Biochemist: The target is a DUF3221 domain-containing protein from Paenibacillus, or possibly one domain of it. The site spans loops, strands and helices.

Target sequence: MFQKTSTITKWTLIFVFLLLVTACSNDDKVFKGIVHTVDVENKRILVISQIKEEDLSKDYKEVLESNKYSQAIWVNKVAPSKYKKGDEIEVFFKASDDSFPAQVTAKKIVKSRIEQ

Starting 66-residue minibinder: NSEEGLTPEEREVLRQVEELTAYSQGQPDPDEVERVRSSLNPSQREIFDRFMRRYHREQFRRMQQQ

A model of the two together, with the target as the first chain:
Amino acid sequence: MFQKTSTITKWTLIFVFLLLVTACSNDDKVFKGIVHTVDVENKRILVISQIKEEDLSKDYKEVLESNKYSQAIWVNKVAPSKYKKGDEIEVFFKASDDSFPAQVTAKKIVKSRIEQ
Amino acid sequence: NSEEGLTPEEREVLRQVEELTAYSQGQPDPDEVERVRSSLNPSQREIFDRFMRRYHREQFRRMQQQ
């Protein structure tokens, strides 16, 4: 029989582990997609998730007006020279507006090293 | 877009949007969206686009909460 002190130790370790998981909480949002359009004049990029290759070559207004894609954002206040059509990126941000495509200002943008 | 304010044409287009989006777990198949949109006359397309834009806004917001 018995080891009740072992049981208490196990529950303590489980509780500590659960606290550690929650302590890493982060309220930043992440959007992953492909750069469709680099708007140099307005210093923004259009990023669309899971865009089909045939639509990557189309004008952005045509793509958006087709209503085929739910997951699209304008990322404002970017340095346009850092990005090109086809770049796969992750955009980290705190808030978006209530439009379509949603508009965000990035805290950080991470590129896929495959498409550099 | 009130549930009692829709015309019969708006209700029919809404039904098609709902069928199109019902099998999606986040984004409807782009080829299916294009096929349905292409089957509509110009006034129905405007209605479709209005409902689809609302759907896209809601889907983006929902995805951001997960």
């Amino acid at each position: 029989m018995f080891q009740k002190t072992s049981t208490i130790t196990k529950w303590t370790l489980i509780f500590v582990f659960l606290l550690l998981v929650t302590a890493c909480s982060n309220d930043d949002k992440v959007f992953k997609g492909i750069v469709h359009t680099v708007d140099v004049e307005n210093k923004r990029i259009l990023v669309i998730s899971q865009i089909k290759e045939e639509d990557l070559s189309k004008d952005y207004k045509e793509v958006l007006e087709s209503n085929k894609y739910s997951q699209a954002i304008w990322v404002n206040k970017v340095a346009p020279s850092k990005y090109k059509k086809g770049d796969e990126i992750e955009v980290f941000f705190k808030a978006s507006d209530d439009s379509f495509p949603a508009q965000v200002t990035a805290k950080k943008i991470v590129k896929s090293r495959i498409e550099q | 877009n009130s549930e009692e304010g829709l015309t019969p044409e708006e209700r029919e287009v809404l039904r098609q949007v709902e069928e199109l989006t019902a099998y999606s777990q986040g984004q409807p198949d782009p080829d299916e969206v294009e096929r349905v949109r292409s089957s509509l006359n110009p006034s129905q397309r405007e209605i479709f686009d209005r409902f689809m834009r609302r759907y896209h806004r809601e889907q983006f917001r929902r995805m951001q909460q997960q």

How do they meet?

Structural biologist: Every structure and outcome here is computed rather than measured. The binder's second helix and the preceding loop face target Lys52, Lys68 and Tyr69. Its third helix runs past target Asn67, Ser70 and Gln71 to a hydrophobic patch.

Biochemist: Edits always name binder residues. How does Arg37→Glu + Arg61→Met compare with the start? Arg37 grazes target Glu65 and Ser66, and Arg61 grazes target Asp98.

Structural biologist: It probably underperforms, and no reliable pose emerges. Both arginines lie near acidic groups, so their positive charge may help.

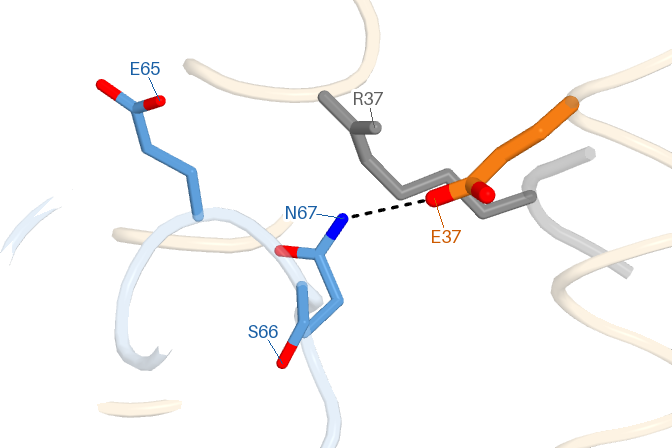
Arg37→Glu near target Glu65, Ser66 and Asn67, with the old side chain gray, the new orange and target residues blue. Only one of the repeated predictions is pictured each time, with dashes for its possible hydrogen bonds; only those that persist from model to model count as bonds in the text.

Biochemist: How does Glu18→Arg + His56→Asn + Gln64→Leu change affinity? Glu18 has no lasting contact, His56 hydrogen-bonds to target Asn67 and Ser70, and Gln64 touches target Lys29.

Structural biologist: It lowers predicted affinity and leaves the binder's placement uncertain. Any of the three edits could be responsible.

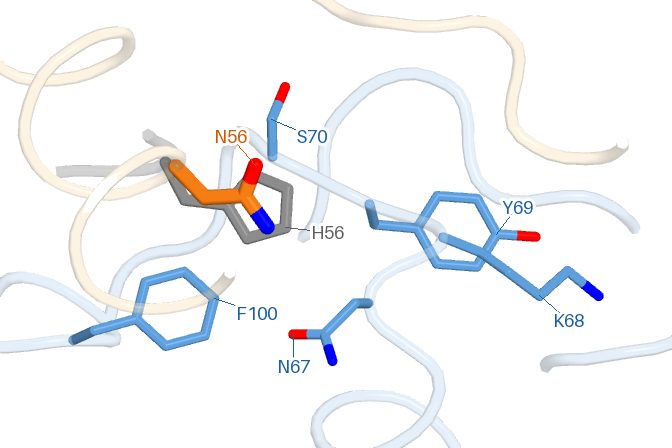
His56→Asn among target Asn67, Tyr69, Ser70 and Phe100.

Biochemist: Val33 rests against target Lys68, and Arg61 borders target Asp98. With Val33→Arg + Arg61→Glu, does binding drop or climb?

Structural biologist: Predicted binding drops sharply, with no convincing complex. Each edit puts like charges together, so repulsion is plausible.

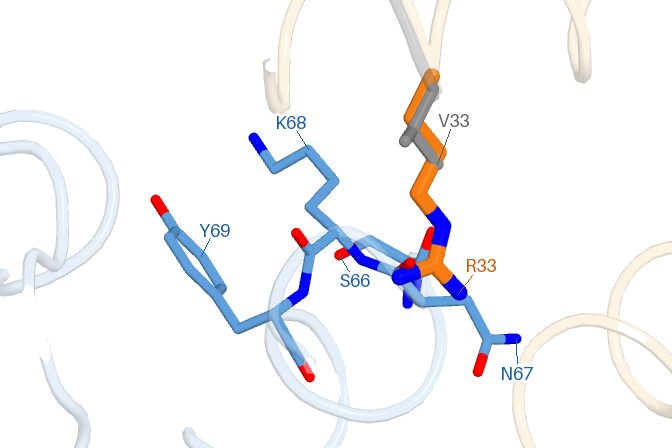
Val33→Arg, overlaid on the earlier pose, near target Lys68 and Tyr69.

Biochemist: Pro30 nestles against target Lys52, Lys68 and Tyr69, and Phe60 against target Phe31, Ile73 and Ala102. Is Pro30→Met + Phe60→Gln stronger or weaker?

Structural biologist: Far weaker in the prediction, with no settled pose. Methionine lacks proline's compact rigidity, and polar glutamine probably suits the hydrophobic patch poorly.

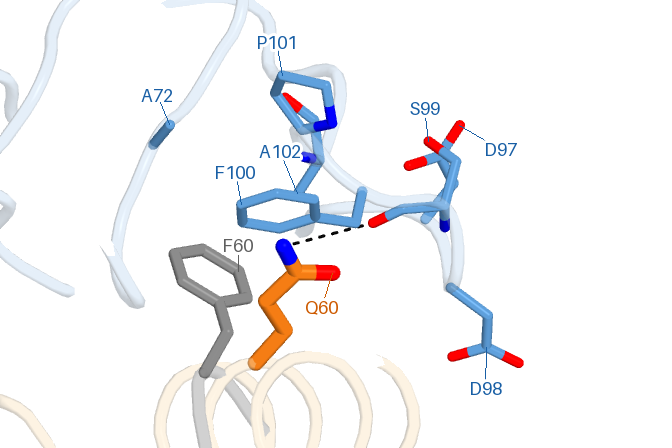
Phe60→Gln near target Ala72, Phe100 and Ala102.

Biochemist: Is His56→Phe + Gln59→Leu good or bad news? Besides hydrogen-bonding, His56 touches target Tyr69 and Phe100, while Gln59 brushes target Ser70 and Gln71.

Structural biologist: Very bad news for predicted binding, and the new contacts are uncertain. Phenylalanine keeps a ring but cannot make histidine's hydrogen bonds, which may contribute.

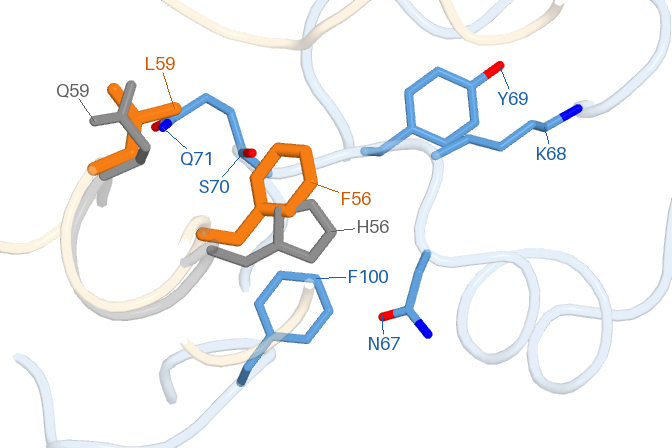
His56→Phe + Gln59→Leu, overlaid on the earlier pose, near target Asn67, Ser70 and Gln71.

Biochemist: Does His56→Asn + Met63→Asn retain, exceed or fall short of the starting binding? His56 sits against target Asn67, Tyr69, Ser70 and Phe100, and Met63 against target Gln71.

Structural biologist: It is predicted to exceed it, becoming the best design so far. Asn56 keeps the bond to target Asn67's backbone and still touches Ser70 and Phe100. Target Gln71 gains a hydrogen bond from Asn63 and packing from Phe60. Small amides seem to suit this polar loop, so the earlier loss with Asn56 may reflect the residues accompanying it.

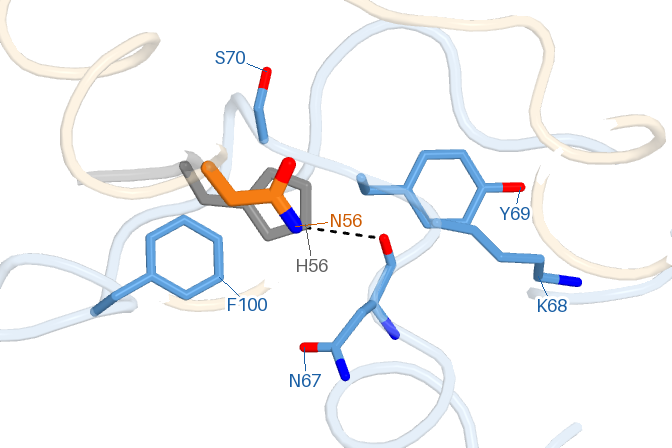
His56→Asn beside target Asn67, Ser70 and Phe100.

Biochemist: Building on that design, how does Asp29→Trp + Met52→His compare? Asp29 skims target Lys52, and Met52 leans on target Asn67.

Structural biologist: It probably underperforms badly, and no pose is dependable. Losing an acid near lysine could hurt, as could replacing flexible methionine with a stiff ring.

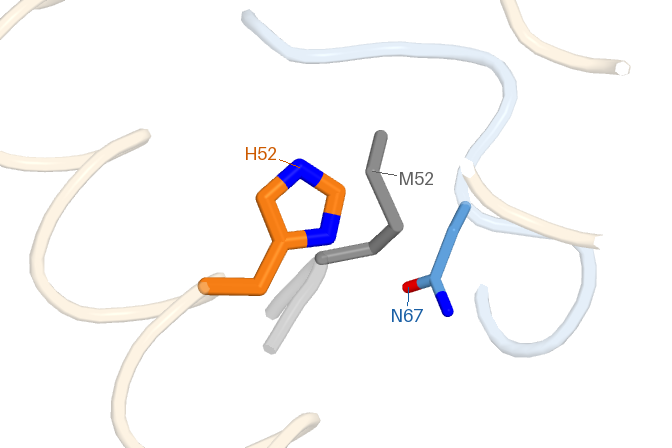
Met52→His beside target Asn67.

Biochemist: What does Pro30→Tyr + Arg37→Asn + Phe60→Ile do to affinity? Pro30 touches target Lys68 and Tyr69, Arg37 grazes target Glu65, and Phe60 covers the hydrophobic patch.

Structural biologist: Expected affinity falls greatly, without a clear pose. Tyrosine may crowd proline's space, and isoleucine, though hydrophobic, may not replace a broad ring.

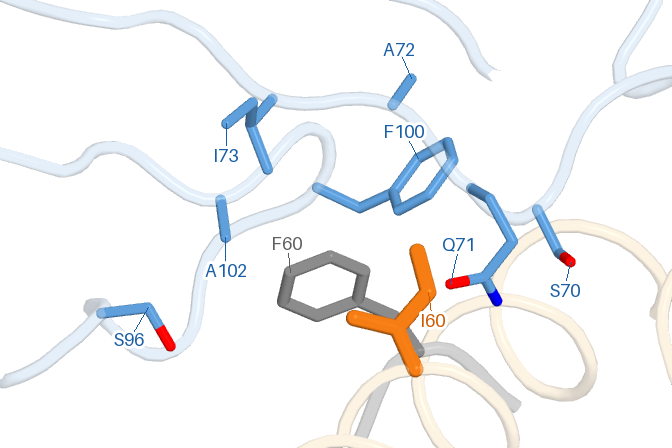
Phe60→Ile, overlaid on the earlier pose, near target Gln71, Ile73 and Ala102.

Biochemist: Does binding climb or drop with Arg37→Val + Gln59→Val? Arg37 only just reaches target Glu65 and Ser66, as Gln59 does target Ser70 and Gln71.

Structural biologist: Computed binding drops. Val59 packs against target Ser70, while Val37 has no stable partner. Valine's branched side chain may destabilize both helices.

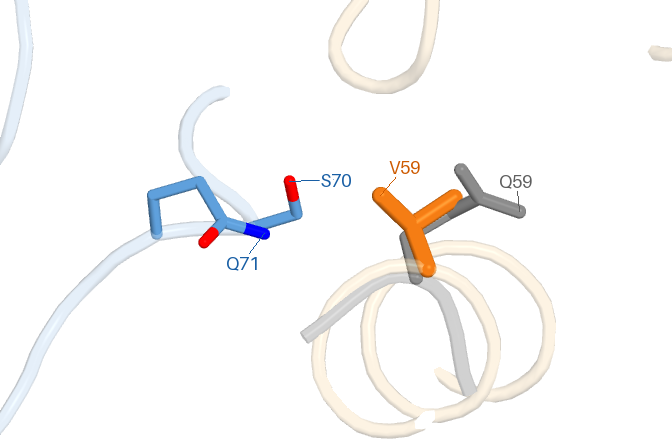
Gln59→Val beside target Ser70 and Gln71.

Biochemist: Gln27 hydrogen-bonds to target Ser70 and the Lys68 backbone, and Val33 touches that lysine. Is Gln27→Trp + Val33→Gln stronger or weaker?

Structural biologist: Much weaker, as modelled, with no trustworthy placement. Tryptophan probably cannot reproduce the bonds of glutamine's amide, and position 33 loses a compact nonpolar group.

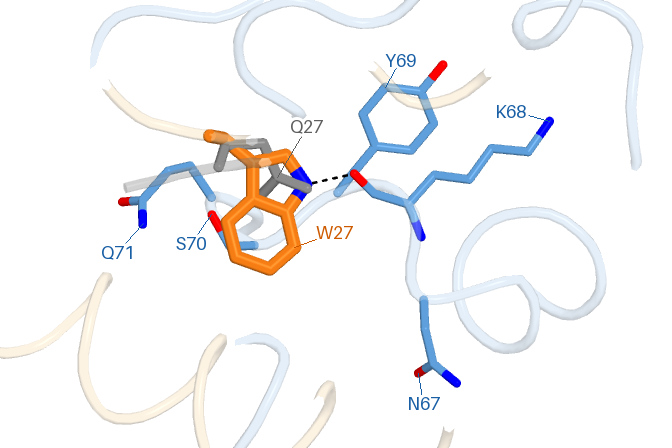
Gln27→Trp near target Lys68, Tyr69 and Ser70.

Biochemist: Asp49 hydrogen-bonds to target Asn67, and Asn63 to target Gln71. Is Asp49→Asn + Asn63→Met good or bad news?

Structural biologist: Neither: predicted binding is about equal, so the edits are not kept. Asn49 preserves its bond, while Met63 only packs against target Gln71. Unless the effects cancel, neither the charge at 49 nor the bond at 63 seems essential.

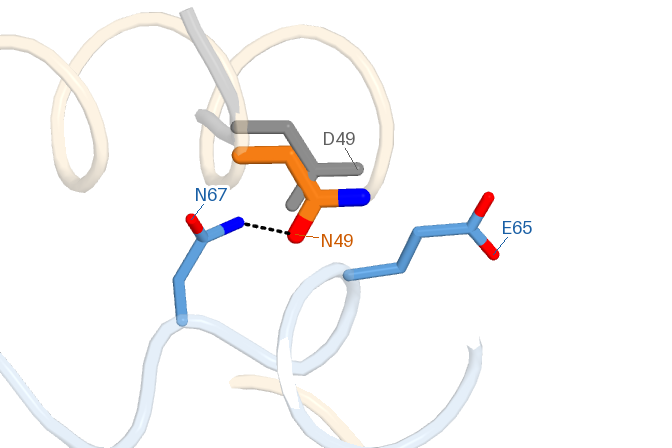
Asp49→Asn near target Glu65 and Asn67.

Biochemist: Met52 meets target Asn67, and Phe60 meets target Gln71 and the hydrophobic patch. Does Met52→Gln + Phe60→Ser match, exceed or fall short of the best design so far?

Structural biologist: It falls far short in the prediction, with no credible pose. Small, polar serine probably leaves the patch uncovered, though Gln52 may share the blame.

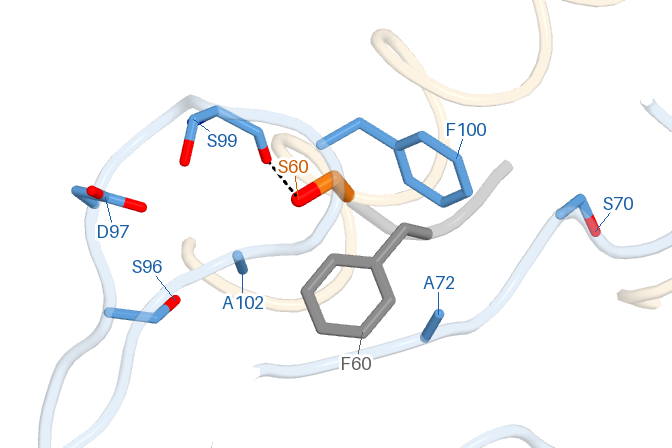
Phe60→Ser near target Ala72, Phe100 and Ala102.

Biochemist: How does Leu20→Ile + Ser38→Lys + Asn41→Thr compare? None of the old residues steadily touches the target.

Structural biologist: It probably outperforms the best design so far, and all three edits carry forward. The new residues make no lasting contact either, so contacts don't explain the gain.

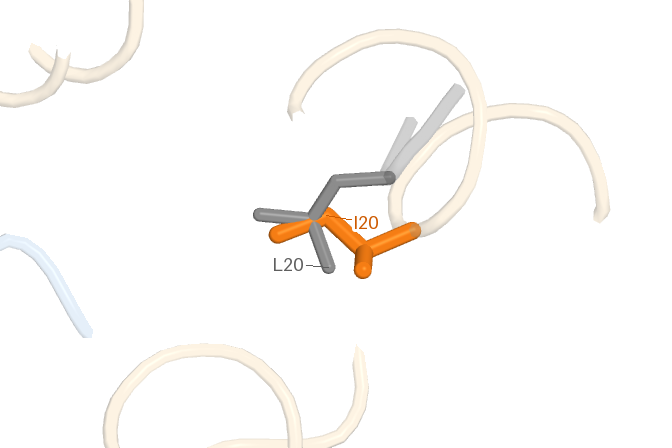
Leu20→Ile, with no target residue close enough to draw.

Biochemist: How does Asn1→Ser + Pro28→Ala change affinity? Asn1 has no regular target partner, and Pro28 brushes target Lys68.

Structural biologist: It raises predicted affinity, and both edits stay. Their contacts are unchanged, so the cause is unclear, though alanine might let the loop relax.

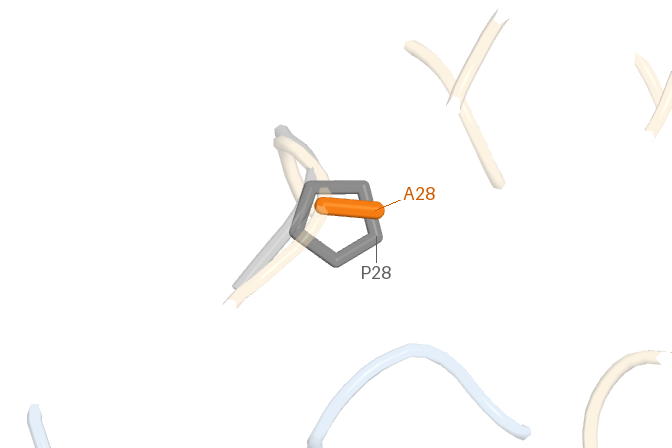
Pro28→Ala, with no target residue near enough to show.

Biochemist: Does binding drop or climb with Pro30→Ala + Asn63→Ile + Gln64→Ile? Pro30 touches target Lys52, Lys68 and Tyr69, while Asn63 and Gln64 hydrogen-bond to target Gln71 and Ser96, respectively.

Structural biologist: Modelled binding drops steeply, and the pose is unresolved. Alanine offers less packing surface and isoleucine side chains cannot hydrogen-bond; either could matter.

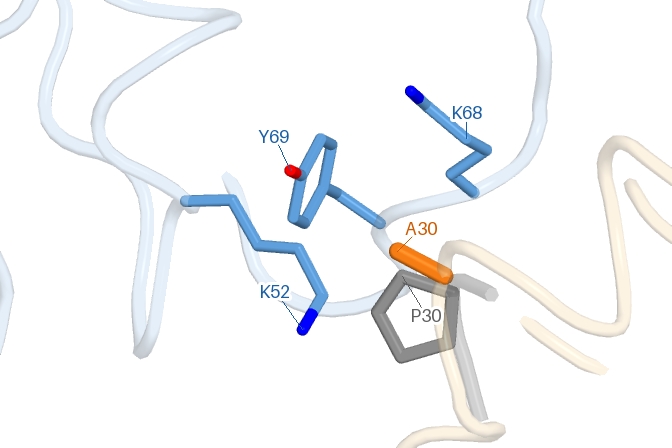
Pro30→Ala beside target Lys52, Lys68 and Tyr69.

Biochemist: This step is Glu32→Ala + Tyr55→Trp, at positions without steady target contacts. Stronger or weaker?

Structural biologist: Stronger by prediction, making it the best design so far. Neither new residue engages the target consistently. Alanine may stabilize the second helix, but that is conjecture.

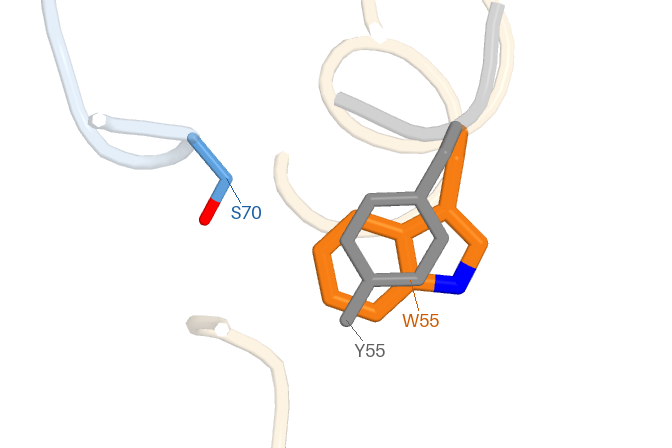
Tyr55→Trp near target Ser70.

Biochemist: Asp31 forms a salt bridge with target Lys52, near Glu54, and Asn56 bonds to target Asn67's backbone. Is Asp31→Tyr + Asn56→Gly good or bad news?

Structural biologist: Bad news for expected binding. Tyr31 touches target Lys52 and hydrogen-bonds to Glu54, and Gly56's backbone bonds to target Gln71. However, the salt bridges to target Lys52 and Lys68 disappear, as do bonds from binder Gly26 and Gln27 to target Ser70. The new contacts apparently cannot compensate.

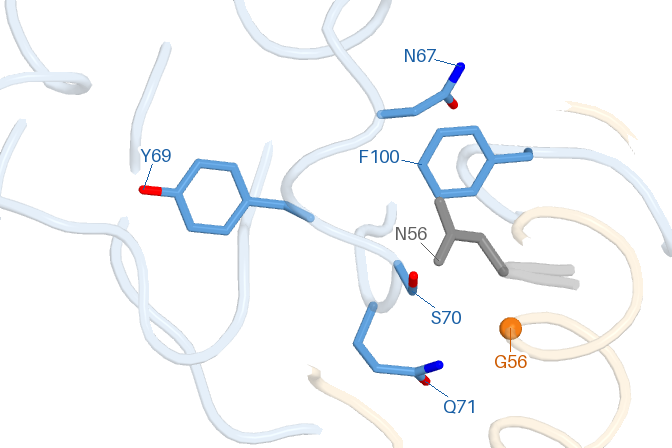
Asn56→Gly near target Asn67, Ser70 and Gln71.

Biochemist: Glu34 pairs with target Lys68, and Asn63 bonds to target Gln71. Does Glu34→Trp + Asn63→His match, exceed or fall short of the best design so far?

Structural biologist: Its predicted binding falls far short, with no well-defined complex. Losing the salt bridge is a plausible cause, though histidine may also fit poorly.

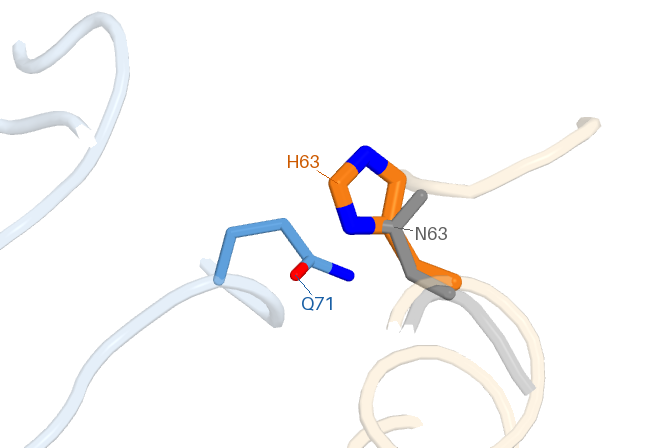
Asn63→His beside target Gln71.

Biochemist: How does Gln27→Glu + Val33→Asp compare? Gln27 bonds to the backbone of target Lys68 and Ser70, and Val33 rests on that lysine.

Structural biologist: It probably underperforms by a wide margin, and its placement is uncertain. Despite the nearby lysine, acids may be unsuitable here: charged glutamate cannot donate hydrogen bonds, and aspartate sacrifices nonpolar packing.

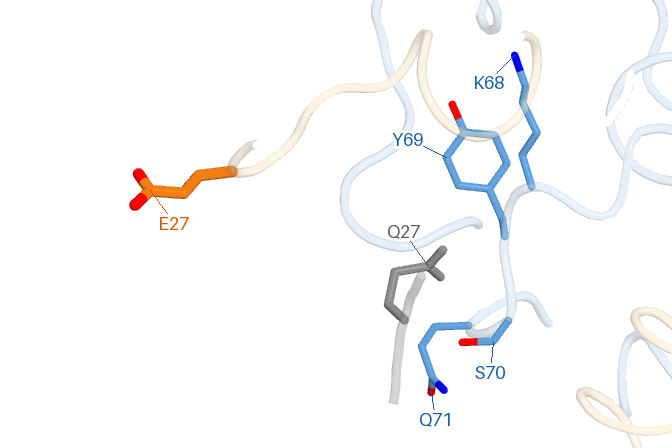
Gln27→Glu, overlaid on the earlier pose, near target Lys68, Tyr69 and Ser70.

Biochemist: Which design is best overall?

Structural biologist: The one carrying Asn1→Ser + Leu20→Ile + Pro28→Ala + Glu32→Ala + Ser38→Lys + Asn41→Thr + Tyr55→Trp + His56→Asn + Met63→Asn. It is predicted to bind far better than the start, with a confidently modelled interface.

Its sequence: SSEEGLTPEEREVLRQVEEITAYSQGQADPDAVERVRKSLTPSQREIFDRFMRRWNREQFRRNQQQ

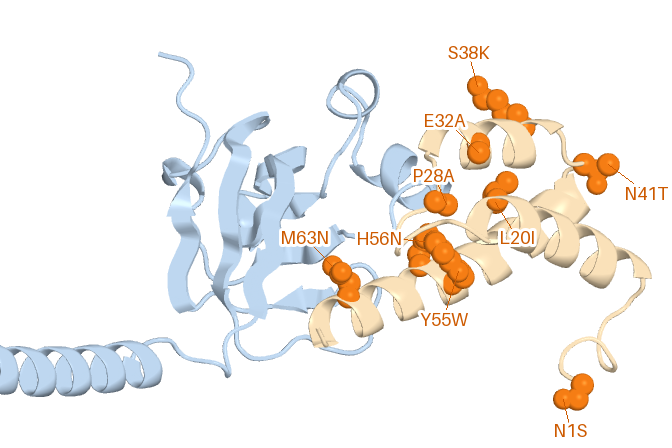
The final complex, with the target pale blue, the binder pale orange and side chains that differ from the start as orange spheres.

Biochemist: What does this target want from a binder?

Structural biologist: The predictions favor hydrogen-bonding partners along the target loop from Asn67 to Gln71: binder Gln27, Asn56, Asp or Asn at 49, and perhaps Asn63. They favor compact Pro30 and Val33 against target Lys68, and acids at 31 and 34 facing target Lys52 and Lys68. Flexible Met52 covers target Asn67, and aromatic Phe60 covers target Phe31, Ile73 and Ala102. Edits outside the interface can help too.

Because the edits come in groups, lessons about single positions remain inferences. Still, the predictions argue against charge at 33, replacing Gln27, Pro30 or Phe60, trading the salt bridges for aromatic rings, or leaving position 56 without a hydrogen-bonding side chain.